Side-chain swaps in a nanobody against a Bacteroidales nucleotidyltransferase domain-containing protein

An arginine stands out at the modelled binding site on this nucleotidyltransferase domain-containing protein from Bacteroidales, placing a positive charge in a loop beside a patch of aromatic and aliphatic side chains. Every structure and binding outcome described here comes from computation, not from experiment.

Target sequence: MRRENMVNRIASELRRFAPEADTILYGSEARGEARPDSDIDLLILLPDTFAGLHYVRRRSAISGRLYDLSLDLGVDISPLILPKSVWESRMTPFTVNVRKDGIQL

Starting nanobody: QVQLVESGGGMVQPGGSLRLSCAASGFTSVDDSSHWVRRAPGKGPEWVSTIIEINGITYYADSVKGRFTISRDNAKNTLYLQMNSLKPEDTALYYCAKFYFLSDNFGDFKEYWGQGTQVTVSS

Here is the predicted structure of the unmutated complex.
């Protein structure tokens, strides 16, 4: 990580407003290749108890809070918010790369 | 063309049982989860139950746990909701829904909904 203090602040805020979520940093920041203007790419895994309408509503709430946080911190945050079982069930080039390079926050 | 059609609703006395069906057509095997949602008169939608298609794990709202069972018959492309010990507060229009992600990077989330079937529980 090149912006570890920023990532740690984002992780702390997520633990406060979405304590049920598992968050994985991926992309250029996780690989140590981030530029100052790079997005912070986050994989956010919700427990499967947030299924159906609960998932849709919770995804929207978390996205909104992360957008507000991005304005406060002056950084772009790119969240990918998924049910945990959906993430765990798929093995694609994308998911393989995130599992390889991702950092649990 | 994707279609979901619910059936099996009707009138039943308190303590009775009904089984709802949701026939799906036009789907490939790409859906990630299937759901039952209900809308009581004058209320917004309330999630009832979910089944995760890949592993068959089920979830229930607290209000229906122990009374309702979600299941599926993949050979018939049909989702079920067995409703036992029905109460007047279960009166609602019941919808089935299917959610899935189209791409391998999860870029296209899709929701499909049926038109609903009415369940009325009254003496």
């Amino acid at each position: 990580m090149r912006r570890e203090n920023m990532v740690n602040r984002i992780a702390s805020e997520l633990r406060r407003f979405a304590p049920e979520a598992d968050t994985i940093l991926y992309g250029s920041e996780a690989r140590g290749e981030a530029r100052p203007d790079s997005d912070i790419d986050l994989l956010i895994l919700l427990p499967d108890t947030f299924a159906g309408l609960h998932y849709v509503r919770r995804r929207s709430a978390i996205s909104g809070r992360l957008y507000d946080l991005s304005l406060d911190l002056g950084v772009d945050i790119s969240p990918l918010i998924l049910p945990k079982s959906v993430w765990e069930s798929r093995m694609t080039p994308f998911t393989v790369n995130v599992r390889k390079d991702g950092i649990q926050l | 063309q994707v279609q979901l059609v619910e059936s099996g609703g009707g009138m039943v006395q308190p303590g009775g049982s009904l089984r709802l069906s949701c026939a799906a057509s036009g789907f490939t095997s790409v859906d990630d989860s299937s759901h039952w949602v209900r809308r009581a008169p004058g209320k917004g939608p309330e999630w009832v139950s979910t089944i995760i298609e890949i592993n068959g794990i089920t979830y229930y709202a607290d209000s229906v746990k122990g009374r309702f069972t979600i299941s599926r018959d993949n050979a018939k492309n049909t989702l079920y909701l067995q409703m036992n010990s029905l109460k007047p507060e279960d009166t609602a229009l019941y919808y089935c829904a299917k959610f899935y992600f189209l791409s391998d990077n999860f870029g296209d989330f899709k929701e499909y909904w049926g038109q609903g079937t009415q369940v009325t529980v009254s003496s």

Residues are numbered sequentially along each chain, not by an antibody scheme. The arginine is target Arg90, which meets the binder's CDR1 and CDR3 loops, while CDR2 and the framework cover much of the target stretch from Asp48 to Arg57. Each variant is compared with the baseline, the best design up to that point.

Swapping binder Ser103 to Gly in CDR3 is predicted to strengthen binding. Serine makes a backbone hydrogen bond to target Arg90, whereas glycine only grazes that residue. The contacts do not explain the gain, though glycine's flexibility may ease a turn in the loop. Gly103 enters the baseline.

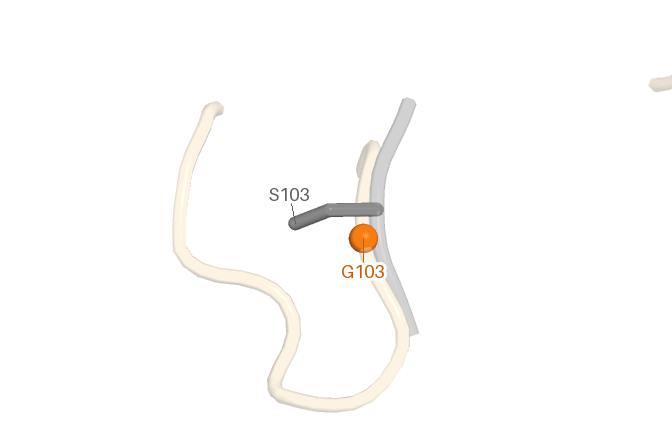
Ser103 to Gly, with the old side chain gray and the new residue orange; target residues, blue in close-ups, are too distant to be drawn here. Each close-up shows one of several predicted models, with close polar atoms joined by dashes; the text goes by what most predictions agree on, which may be fewer bonds.

Val30 to Asn, in the binder's CDR1, leaves predicted binding about the same. Neither the nonpolar valine nor the polar asparagine keeps a lasting contact with the target, which probably accounts for the indifference. The baseline retains valine.

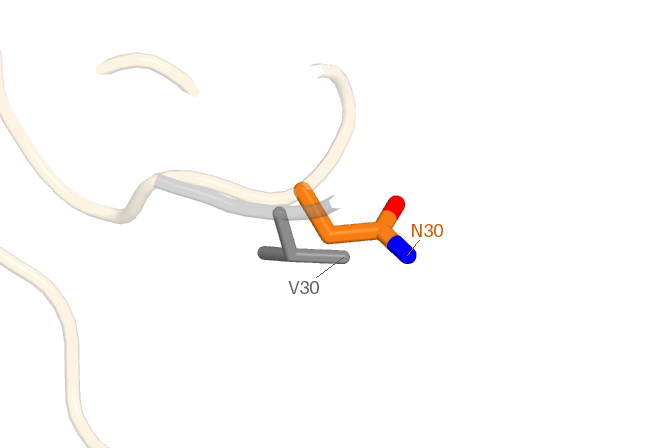
Val30 to Asn, with no target residue near enough to draw.

The CDR3 swap Phe106 to Pro is predicted to weaken binding greatly. The phenyl ring lies among target Leu80, Leu82, Val86, Trp87, Arg90, Phe94 and Thr95, and the variant cannot be placed reliably on the target. Proline probably leaves this largely hydrophobic pocket underfilled, and may also distort the loop.

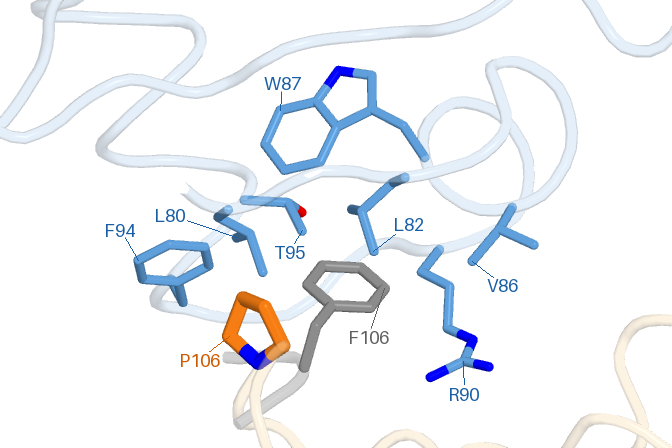
Phe106 to Pro, overlaid on the baseline pose, among target residues including Leu82, Trp87 and Phe94.

Changing Phe109 to Arg, further along CDR3, is expected to hurt badly. Phenylalanine rests against target Tyr55 and Arg59, but with arginine no dependable binding arrangement emerges. Lost aromatic packing is a likely cause, perhaps compounded by repulsion from the target's arginine.

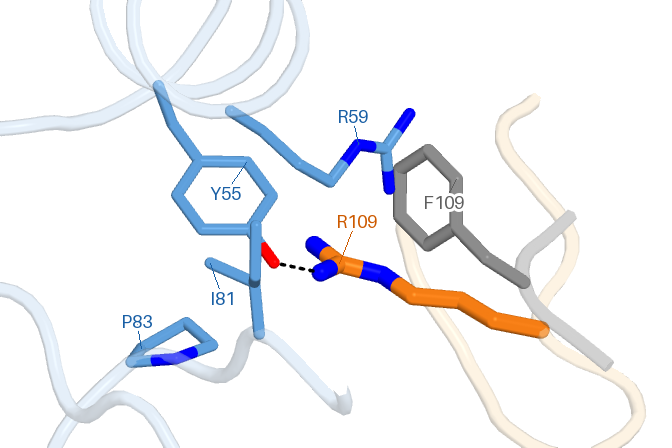
Phe109 to Arg, with target Tyr55, Arg59, Ile81 and Pro83.

With Asn105 to Met in CDR3, the binder is far inferior by the score. Asparagine lies against target Phe94, and the methionine variant has no well-defined position on the target. Although a nonpolar chain might seem suited to an aromatic neighbour, the short polar amide may be needed to shape the loop.

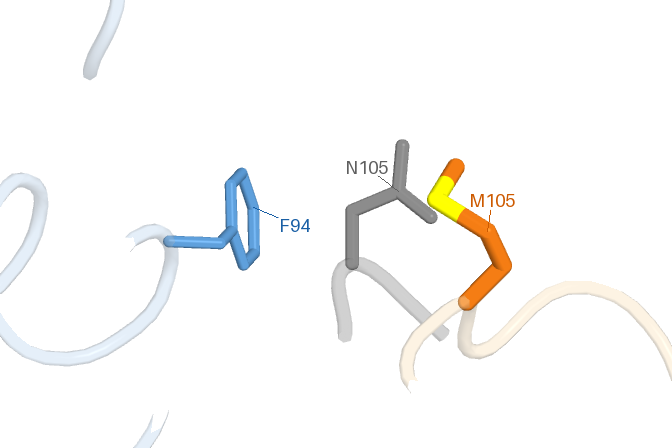
Asn105 to Met beside target Phe94.

Binder Phe106 to Leu is predicted to impair binding severely. The ring's seat against target Leu82, Trp87 and their neighbours gives way to an uncertain complex. Since leucine and proline both fare poorly, nonpolar character alone seems insufficient, and the pocket probably calls for a large, flat side chain.

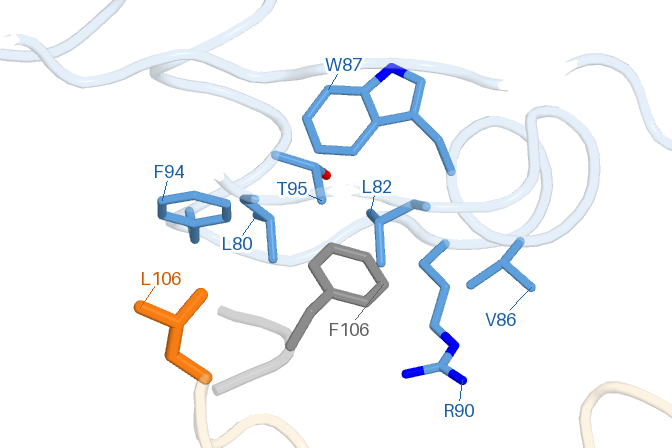
Phe106 to Leu, overlaid on the baseline pose, among target residues including Leu82, Val86 and Trp87.

Swapping binder Phe109 to Met is predicted to weaken binding. The ring's contacts with target Tyr55 and Arg59 have no trustworthy counterpart, because the variant's placement is unresolved. The penalty is smaller than for arginine, suggesting that an uncharged, nonpolar chain replaces part of what the ring supplies.

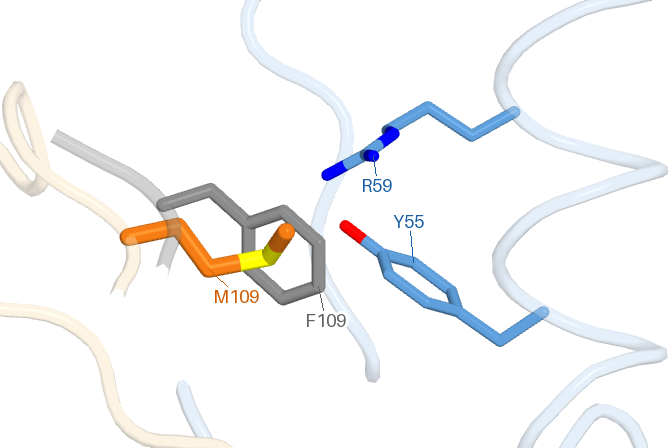
Phe109 to Met, with target Tyr55 and Arg59.

A large loss of binding is predicted for binder Asn105 to Phe. Asparagine's contact with target Phe94 might in principle become a pairing of rings, but the model finds no convincing complex. As with methionine, added bulk or loss of the amide could be responsible.

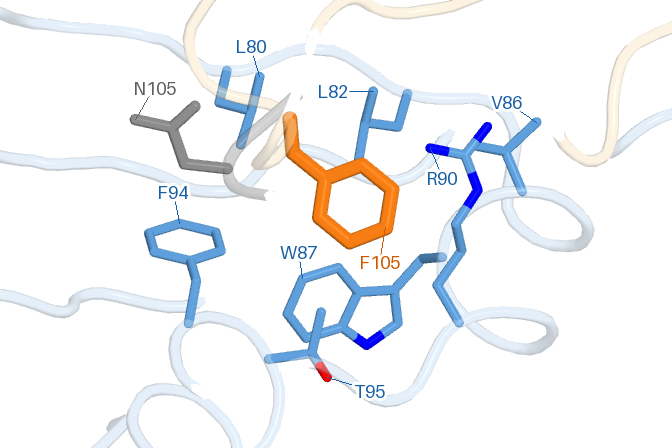
Asn105 to Phe, overlaid on the baseline pose, with target residues including Trp87, Phe94 and Thr95.

In CDR1, Asp32 to Ile is expected to hurt greatly. Aspartate touches target Val86 and forms a salt bridge with Arg90, while the isoleucine variant settles into no clear orientation. An uncharged side chain cannot supply that ion pair, which is the likeliest reason for the decline.

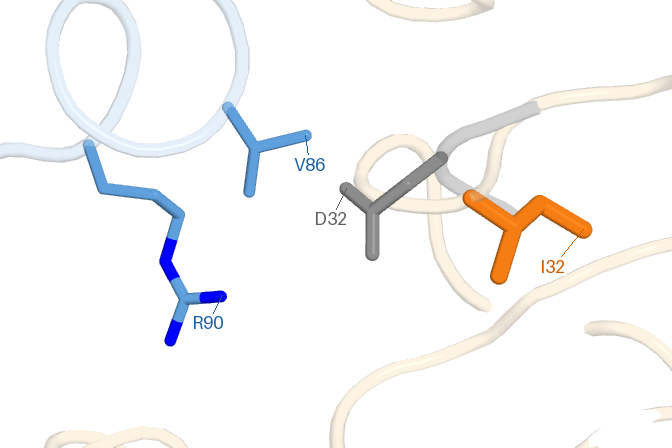
Asp32 to Ile, with target Val86 and Arg90.

The CDR2 swap Tyr59 to Arg is inferior by the score. Tyrosine spreads across target Asp48, Thr49 and Ala51, whereas the new arginine only brushes Asp48. Despite the opposite charges, no salt bridge appears, so broad coverage by a ring seems to suit this target loop better.

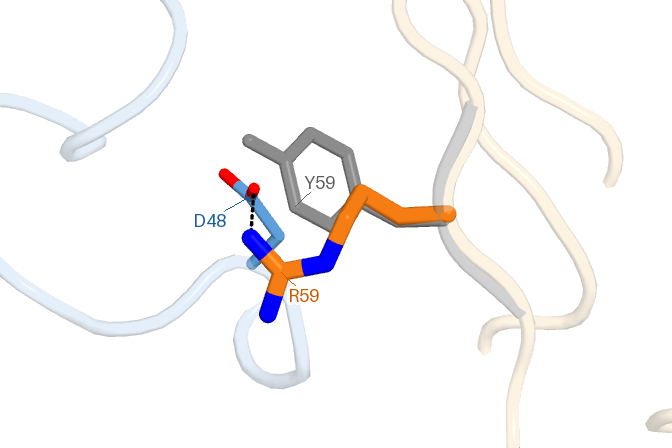
Tyr59 to Arg near target Asp48, with the baseline binder overlaid on the variant's pose.

Phe99 to Leu, near the start of CDR3, is predicted to weaken binding sharply. Phenylalanine covers target Gly52 and Val56, and with leucine the binding geometry is in doubt. Glycine leaves the target backbone exposed, and a flat ring may lie against it more closely than a shorter, branched chain can.

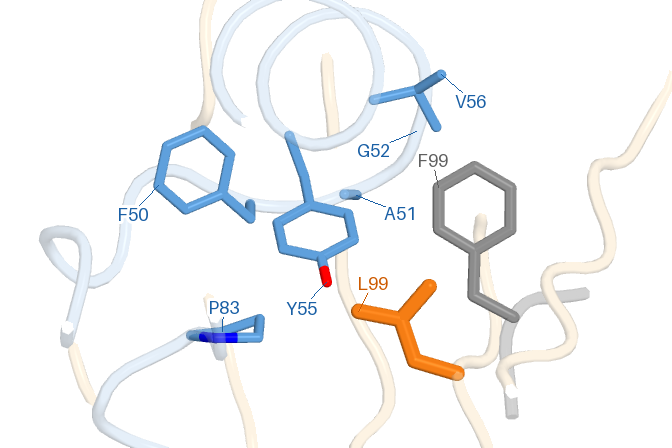
Phe99 to Leu, with target residues including Gly52, Tyr55 and Val56.

Changing Glu111 to Ile in CDR3 is predicted to impair binding. Both side chains make only glancing contact with target Val56, and binder His35 gains packing against target Ala51 in the variant. These contacts leave the decline unexplained.

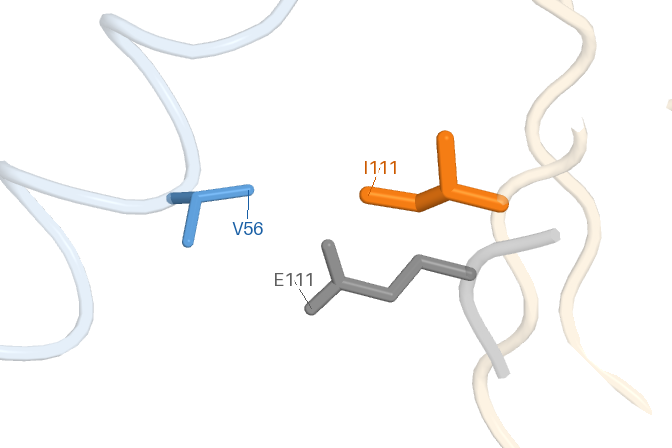
Glu111 to Ile near target Val56.

Thr50 to Asn, in the binder's CDR2, is expected to hurt. Threonine sits against target Ala51, while asparagine merely skims Ala51 and Asp48. Binder His35 and Ile52 pick up contacts with those two residues, respectively, but binder Phe99 loses target Val56. The interface appears to shift, giving up more useful packing than it gains.

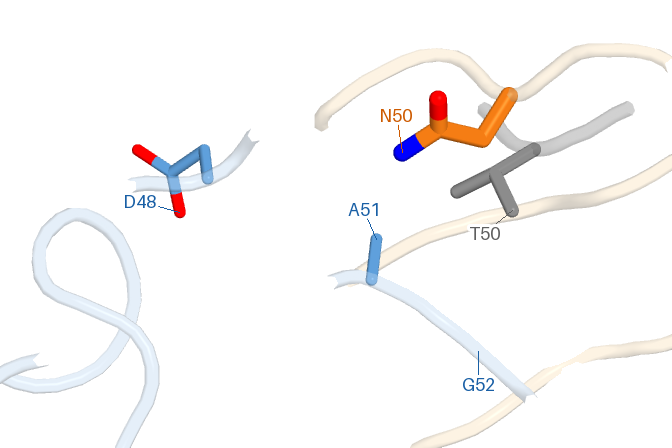
Thr50 to Asn, with target Asp48, Ala51 and Gly52.

The binder variant Asn105 to Tyr is markedly inferior by the score. Where asparagine meets target Phe94, tyrosine yields no credible fit. Its hydroxyl does not appear to substitute for the compact amide, and it fares much as phenylalanine does.

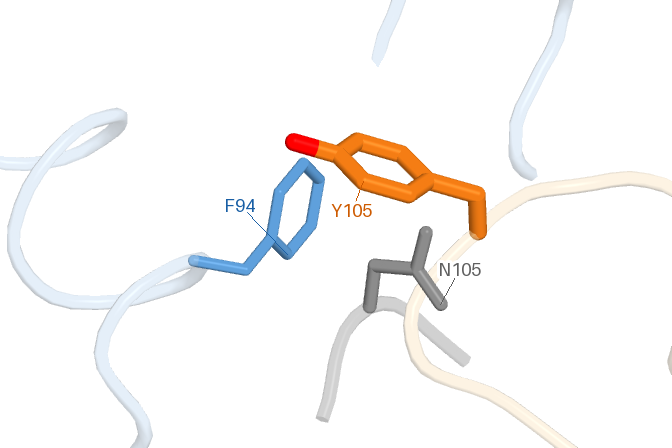
Asn105 to Tyr beside target Phe94.

Swapping Phe101 to Val in CDR3 is predicted to impair binding greatly. The ring nestles among target Tyr55, Leu82, Pro83 and Val86, and a backbone hydrogen bond links the residue to Arg90. The valine variant cannot be positioned with confidence, plausibly because its side chain is too short to span this hydrophobic patch.

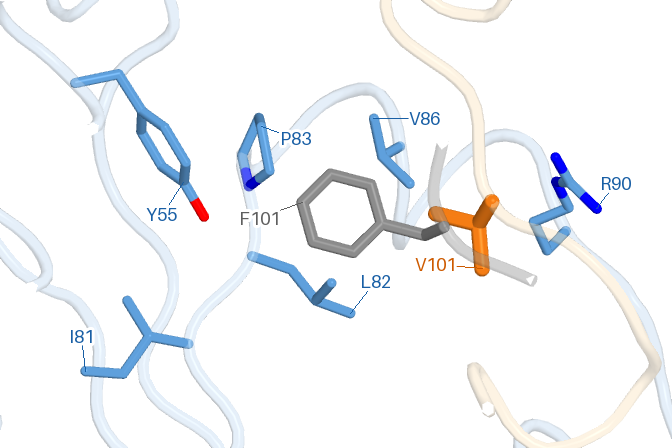
Phe101 to Val, with target residues including Tyr55, Leu82, Pro83 and Val86.

At the same binder position, Phe101 to Asp is expected to hurt severely. No reliable arrangement replaces the ring's packing between target Tyr55 and Val86. Aspartate shares valine's lack of reach, and would probably also pay for burying a charge among nonpolar groups.

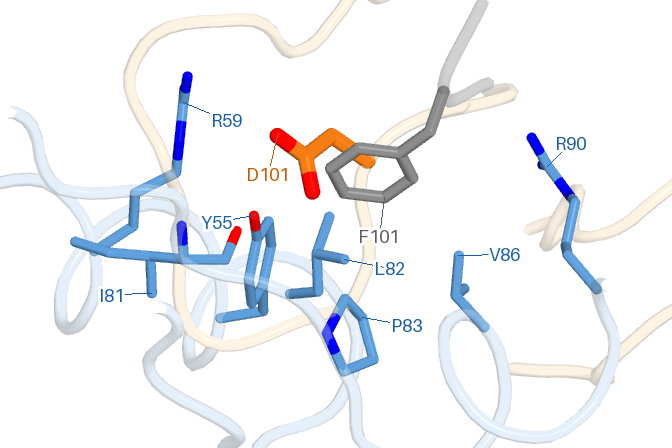
Phe101 to Asp, overlaid on the baseline pose, with target residues including Tyr55, Pro83 and Arg90.

Tyr100 to Ala in CDR3 is predicted to improve binding. Neither residue holds a consistent contact with the target, so the interface offers no direct explanation. Removing a bulky ring may help the loop seat its neighbours, binder Phe99 and Phe101. Ala100 joins Gly103 in the baseline.

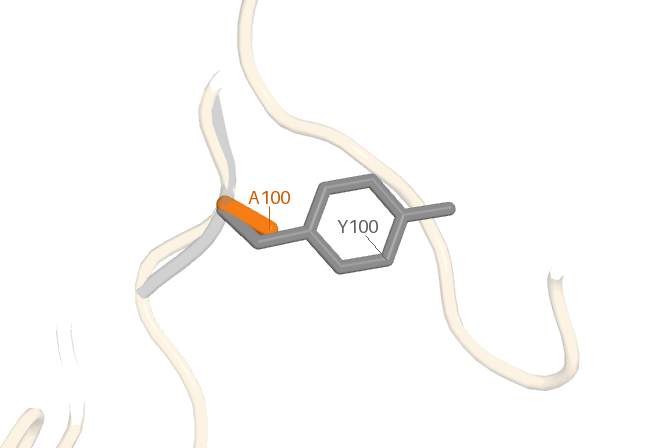
Tyr100 to Ala, with no target residue near enough to draw.

The CDR3 swap Asp104 to Glu is predicted to strengthen binding greatly. The backbone hydrogen bond to target Thr92 persists, while packing moves from Thr92 to Pro93. Binder Phe106 also loses contact with target Leu80 and Phe94. The extra methylene may let the loop sit more comfortably with the same charge, although the contacts alone do not account for so large a gain. Glu104 is carried forward.

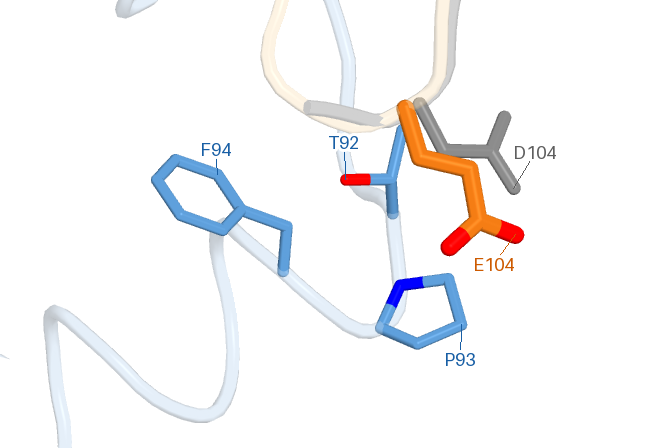
Asp104 to Glu, with target Thr92, Pro93 and Phe94.

On this baseline, binder Asn105 to Leu is predicted to weaken binding severely. Asparagine still lies against target Phe94, and leucine leaves the complex poorly defined. Leucine is close to asparagine in size, so loss of the amide is a better common explanation than bulk for the results at this position.

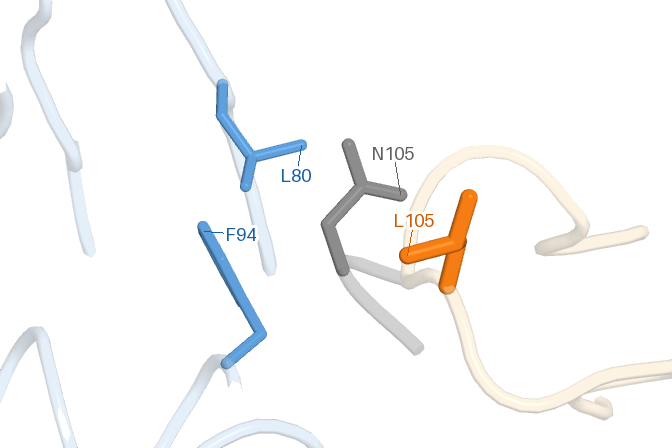
Asn105 to Leu, with target Leu80 and Phe94.

The best design overall combines Tyr100 to Ala, Ser103 to Gly and Asp104 to Glu. It is far superior to the starting nanobody by the score, and its interface is predicted with confidence.

Final nanobody: QVQLVESGGGMVQPGGSLRLSCAASGFTSVDDSSHWVRRAPGKGPEWVSTIIEINGITYYADSVKGRFTISRDNAKNTLYLQMNSLKPEDTALYYCAKFAFLGENFGDFKEYWGQGTQVTVSS

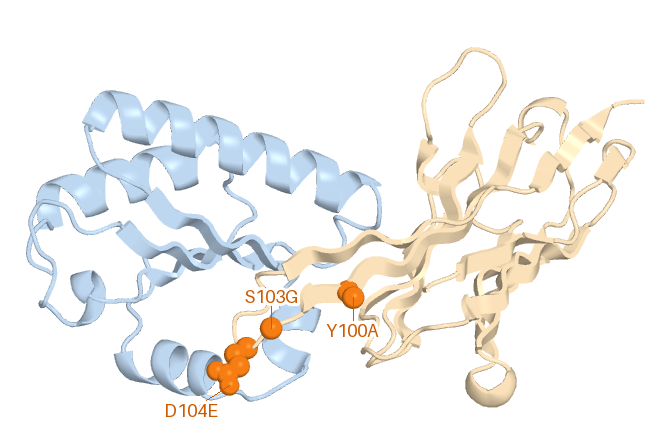
The final complex, with the target pale blue, the binder pale orange and the changes at Ala100, Gly103 and Glu104 as orange spheres.

For this target, the predictions favor a CDR3 that presents aromatic rings to a mostly nonpolar surface. Binder Phe99 covers target Gly52 and Val56, Phe101 spans the patch around target Tyr55 and Pro83, Phe106 fills the pocket by target Leu82 and Trp87, and Phe109 meets target Tyr55, Val56 and Arg59. They also favor binder Asp32 opposite target Arg90, the small amide of Asn105 beside target Phe94, and glutamate over aspartate at binder position 104, against target Pro93. Small residues are preferred at binder positions 100 and 103, which then make little or no contact.

In CDR2, the predictions favor keeping Thr50 and Tyr59 against the target loop around Ala51. Framework residues Val37, Pro45, Trp47 and Trp113 surround target Leu53, though no variant tests them. The swaps to avoid, by these predictions, are those that replace the contacting rings with aliphatic or charged side chains, trade the acid at binder position 32 or 111 for isoleucine, or put a hydrophobic or aromatic residue at binder position 105.